The target was cytochrome C2 from Pseudomonadota.

Target sequence: MQQEIKRYESNARMTRAVQFGDLVFIGGQTSDDEAADIRTQTAQVLSKVDKYLQMVGIDSTRILSAQVWLADIAADYDAMNEVWDEWVPEGHTPARATVQATLASPALRVEIAVVAAK

Starting nanobody, numbered sequentially along the chain: EVQLVESGGGLVQPGGSLRLSCAASGFTFSELRVIGWVRRAPGKGEELVARISRISGRTSYADSVKGRFTISADISKNTAYLQMNSLRVEDTAVYYCAKLISFNIPTLSAVAYWGQGTLVTVSS

All structures and binding effects described here came from computation rather than measurement.

## Candidate 1: R58K/F103Y

Binder R58, in CDR2, formed a salt bridge with target E86, to which F103, in CDR3, was bonded backbone to backbone. The R58K/F103Y variant was predicted to keep roughly the starting affinity and was not retained. Neither new residue held a steady contact, although a new hydrogen bond from binder R33 to the target's V88 backbone may have compensated.

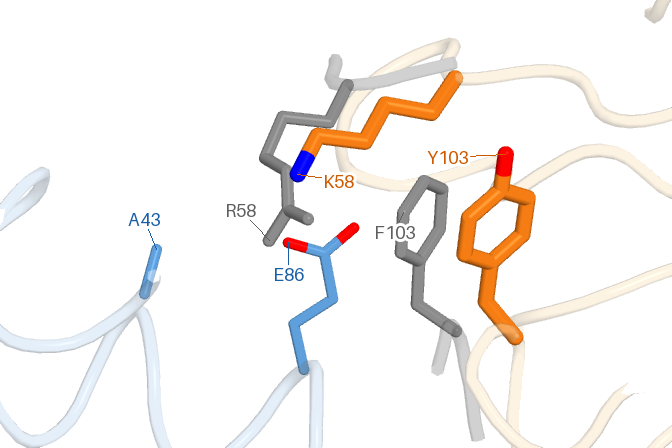
R58K/F103Y near target A43 and E86, with old side chains gray, new ones orange and target residues blue. Only one of the repeated predictions is pictured each time, with dashes for its possible hydrogen bonds; the discussion ignores those that don't recur across predictions.

## Candidate 2: I105Y

I105, in CDR3, rested against target P89. Predicted binding for I105Y was far weaker than for the incumbent, still the starting design. No reliable pose emerged, suggesting that the loop, as it then stood, could not accommodate the ring.

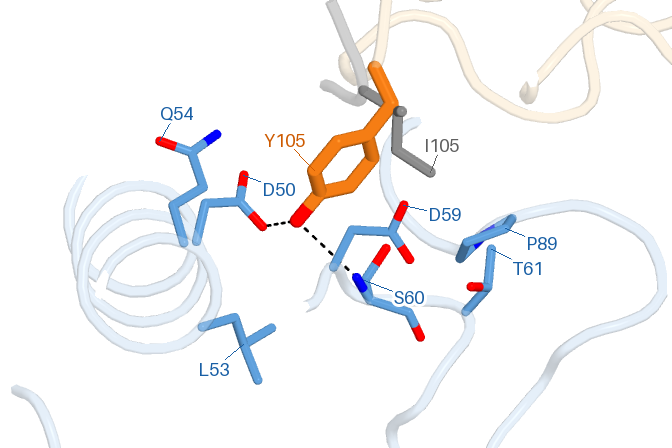
I105Y near target D59, S60, T61 and P89.

## Candidate 3: S30K/N104G

S30, in CDR1, grazed target E90, while N104, in CDR3, lay against target W87. Carrying S30K/N104G, the binder was expected to attach more firmly, and it became the incumbent. K30 made no lasting contact, and G104 only brushed target D50, E86 and W87. Glycine may have eased the loop's fit, but neither substitution was tested alone.

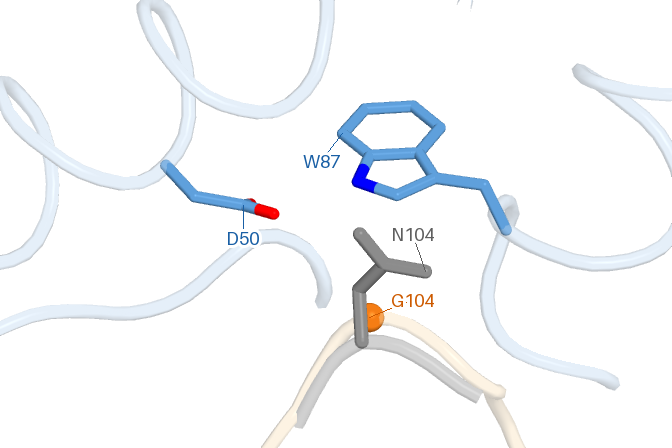
N104G beside target D50 and W87.

## Candidate 4: S53R

S53, in CDR2, sat against the target's helical residue E86 and hydrogen-bonded to it. Per the model, S53R probably impaired recognition severely. The complex could not be placed with confidence; arginine's bulk presumably outweighed any attraction to the glutamate.

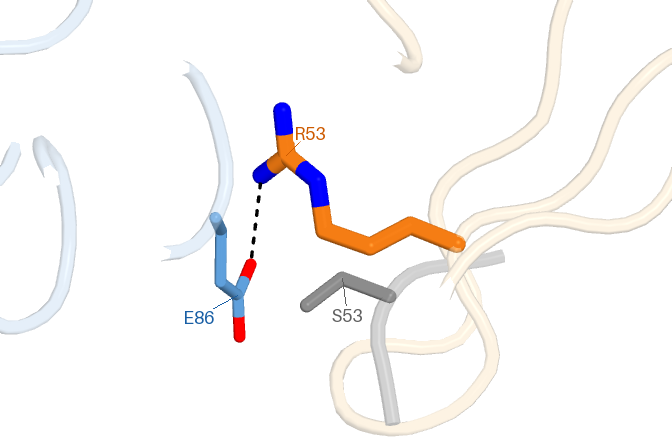
S53R beside target E86.

## Candidate 5: S53R/I105N

S53R was next paired with I105N, altering the residues that met target E86 and P89, respectively. The pair was a large setback for predicted binding and yielded no trustworthy pose. Asparagine would suit the nonpolar proline ring poorly, but the arginine alone could have accounted for the loss.

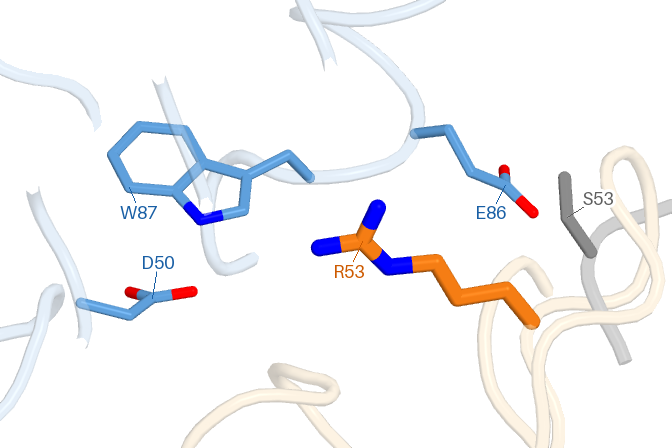
S53R near target D50, E86 and W87.

## Candidate 6: R58P/S109G

Binder R58 paired with target E86, and S109, in CDR3, skimmed target D59. With R58P/S109G introduced, binding was predicted to stay about the same, so the incumbent stood. Neither replacement engaged the target steadily, and binder S53 lost its hydrogen bond, while R33 and V34 gained packing against target E86. The salt bridge again appeared dispensable.

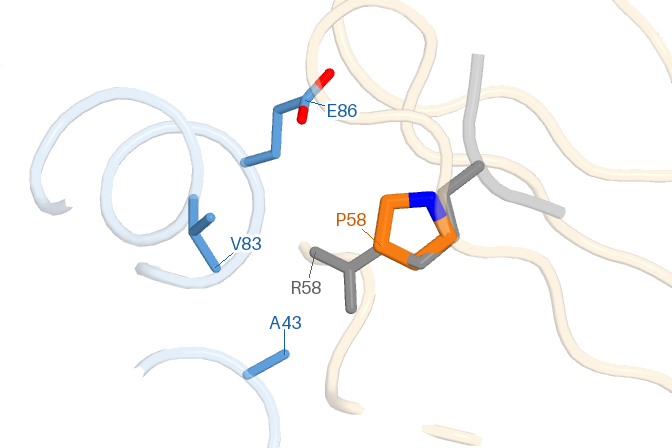
R58P near target A43, V83 and E86.

## Candidate 7: V34I/S56N

V34, in CDR1, lightly touched target E86, to which S56, in CDR2, was hydrogen-bonded. The V34I/S56N variant was predicted to lose much of its affinity. Both contacts persisted, although binder I55 parted from target D85. Two larger side chains may have crowded the glutamate, but the contacts hardly explained so large a loss.

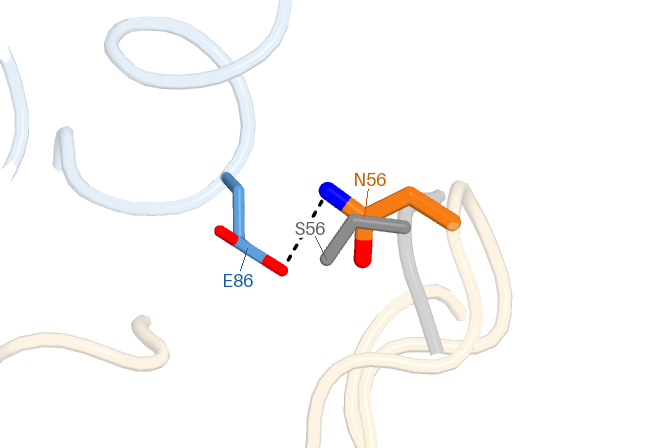
S56N beside target E86.

## Candidate 8: S102Y/G104T

In CDR3, S102 hydrogen-bonded to the target's W87 backbone and leaned on P89, while G104 had only marginal contacts. Computed binding for S102Y/G104T fell far below the incumbent's, with no dependable pose. Added bulk near the target backbone was a plausible cause, though the two effects could not be separated.

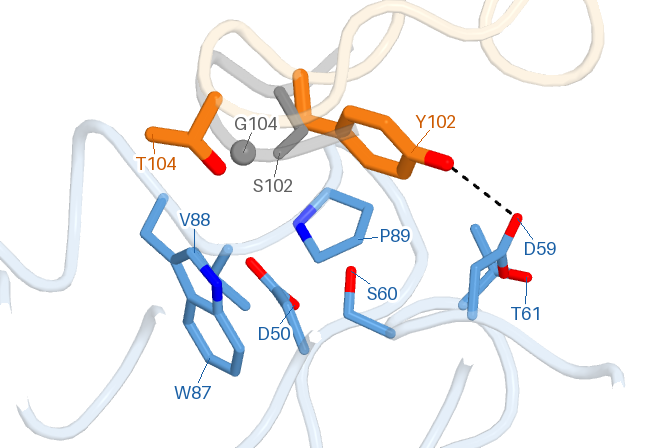
S102Y/G104T near target S60, W87, V88 and P89.

## Candidate 9: I101N/G104I

I101, in CDR3, lay against target P89 and E90 and shared a backbone hydrogen bond with the latter; G104 brushed target D50, E86 and W87. Carrying I101N/G104I, the binder was expected to attach far less firmly. No convincing pose was found. Lost hydrophobic packing at 101, a branched side chain at 104, or both may have been responsible.

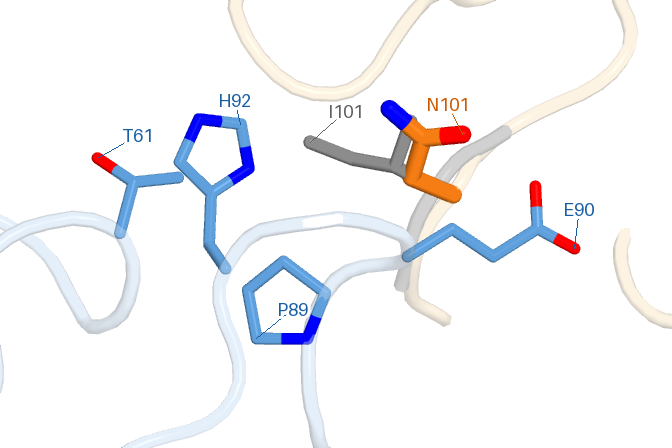
I101N near target T61, P89, E90 and H92.

## Candidate 10: S53G

S53G removed the serine side chain that sat against target E86. Per the model, it probably enhanced recognition greatly, and the variant became the incumbent. G53 scarcely touched E86, but binder R54 gained a backbone hydrogen bond to it, and R33 and V34 settled against target D85 and E86, respectively. Binder I55 lost its packing on those two residues, and R58 its salt bridge. Glycine likely let the CDR2 backbone close around the carboxylate.

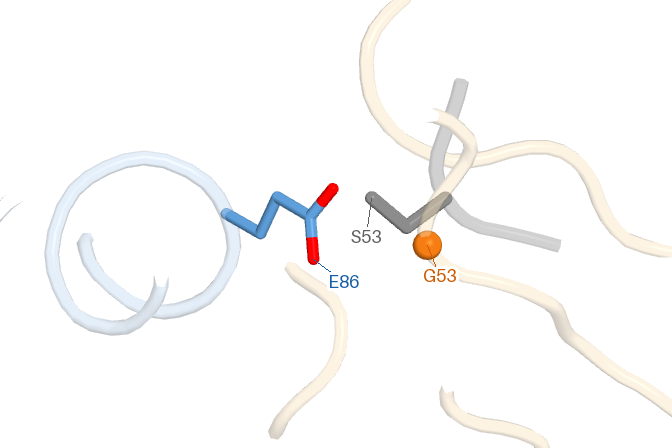
S53G beside target E86.

## Candidate 11: S102G/I105Y

Binder S102 bonded to the target's W87 backbone and touched P89, while I105 spanned target D59 and P89. S102G/I105Y was a predicted improvement and was carried forward. G102 made only glancing contacts, whereas Y105 covered target D59, T61 and P89. Binder R58 gained packing on target S47 and a salt bridge with D50, while R33 lost its bond to the target's D85 backbone. Given candidate 2, glycine at 102, 104 or both may have made room for the tyrosine.

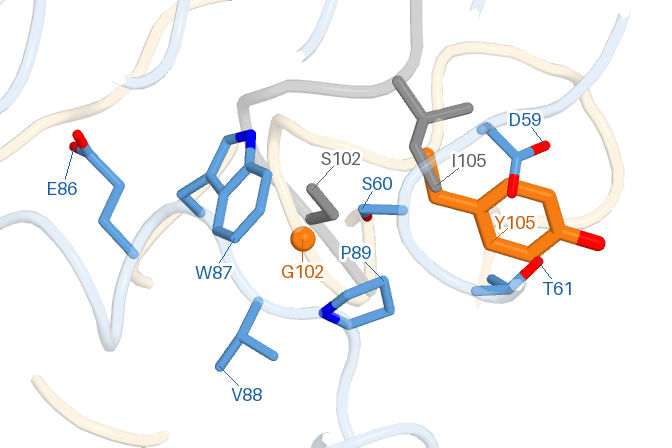
S102G/I105Y near target D59, T61, W87 and P89.

## Candidate 12: F103H

The backbone of binder F103 now bonded to those of target E86 and W87. With F103H introduced, binding was predicted to weaken sharply. H103 kept only the E86 bond; binder R58 lost target S47 and D50, and I101 its packing on target E90. The smaller, more polar ring may have supported the loop less well.

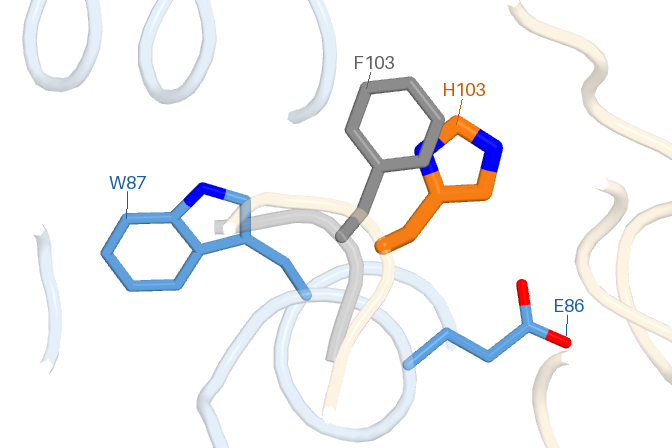
F103H beside target E86 and W87.

## Candidate 13: G53K

Binder G53 lay just within reach of target E86. The G53K variant was predicted to suffer a large loss of affinity, and its pose was unresolved. As with arginine, a long side chain apparently did not fit, despite its complementary charge.

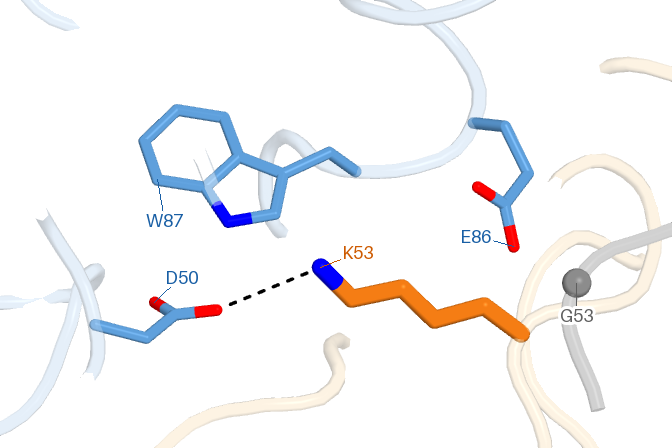
G53K near target D50, E86 and W87.

## Candidate 14: F103W/G104Y

Through their backbones, binder F103 bonded to target E86 and W87, and G104 to target S60 and W87. Modelled binding for F103W/G104Y was far weaker than for the incumbent. W103 kept both bonds and pressed against W87, but Y104 traded its bonds for packing on target D59, T61 and P89, and binder R58 lost its contacts. The extra bulk probably displaced the loop, though neither substitution was isolated.

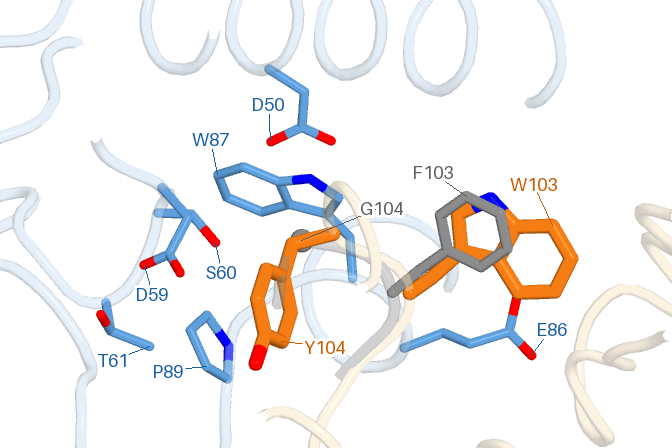
F103W/G104Y near target D59, S60, T61, W87 and P89.

## Candidate 15: V34N

Binder V34 rested against target E86. Carrying V34N, the binder was expected to attach less firmly. N34 hydrogen-bonded to the E86 backbone, which perhaps did not repay the lost packing and the cost of desolvating an amide.

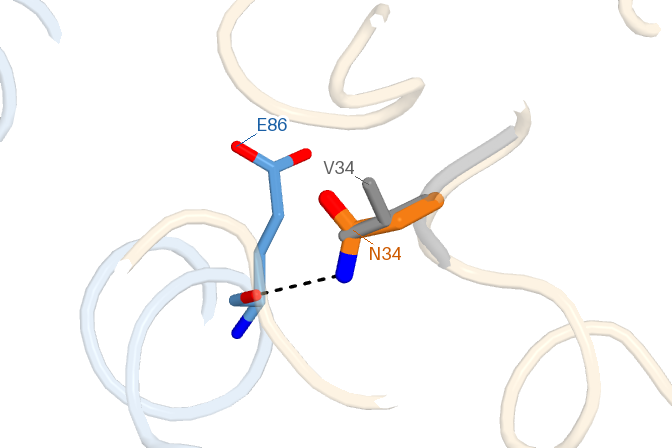
V34N beside target E86.

## Candidate 16: I55L

I55, in CDR2, lay on target E82 and V83 and made a backbone hydrogen bond to E86. Per the model, I55L probably impaired recognition greatly. L55 kept the E82 and E86 contacts but lost V83, and binder P106 left target D59, although F103 gained packing. Leucine's different branching may have fitted the helix poorly and shifted the binder.

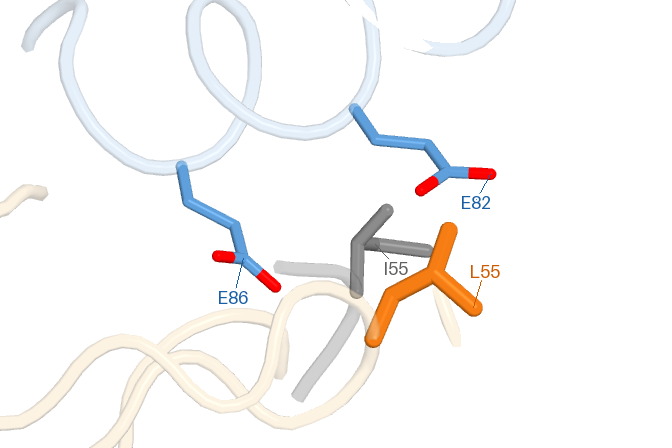
I55L near target E82 and E86, with the old binder overlaid on the new pose.

## Candidate 17: R33Q

R33, in CDR1, stretched across target D85 and E86. R33Q was a setback for predicted binding. Q33 reached only E86, suggesting that arginine's length, and perhaps its positive charge, suited this acidic patch.

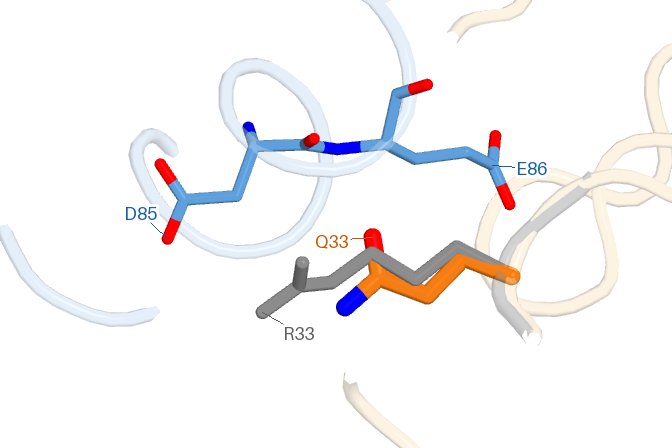
R33Q beside target D85 and E86.

## The resulting design

The best design was candidate 11, which carried S30K/S53G/S102G/N104G/I105Y and was predicted to bind far better than the start, with a confidently modelled interface.

Final sequence: EVQLVESGGGLVQPGGSLRLSCAASGFTFKELRVIGWVRRAPGKGEELVARIGRISGRTSYADSVKGRFTISADISKNTAYLQMNSLRVEDTAVYYCAKLIGFGYPTLSAVAYWGQGTLVTVSS

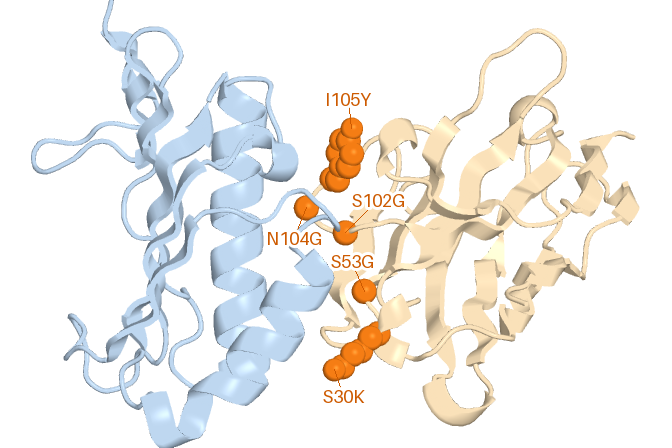
The final complex, with the target pale blue, the binder pale orange and side chains differing from the start as orange spheres.

The predictions favored a binder that brought its backbone close to the target. CDR2 residues 54 to 56 held target E86 through backbone hydrogen bonds, aided by the S56 hydroxyl, while CDR3 residues 101, 103 and 104 bonded to the target backbone at S60, E86, W87 and E90. Glycine was preferred at binder position 53 and, in combination with other substitutions, at 102 and 104.

Around this core, the favored design used nonpolar V34, I55 and I101 for packing, phenylalanine at 103, and Y105 across target D59, T61 and P89, the tyrosine being favored only in the glycine-rich background. Basic R33, R58 and K99 faced target D85, D50 and E90, respectively. The predictions argued against long side chains at binder position 53, bulk at 104, polar replacements at 34 or 103, glutamine at 33, and even the conservative exchange of isoleucine for leucine at 55.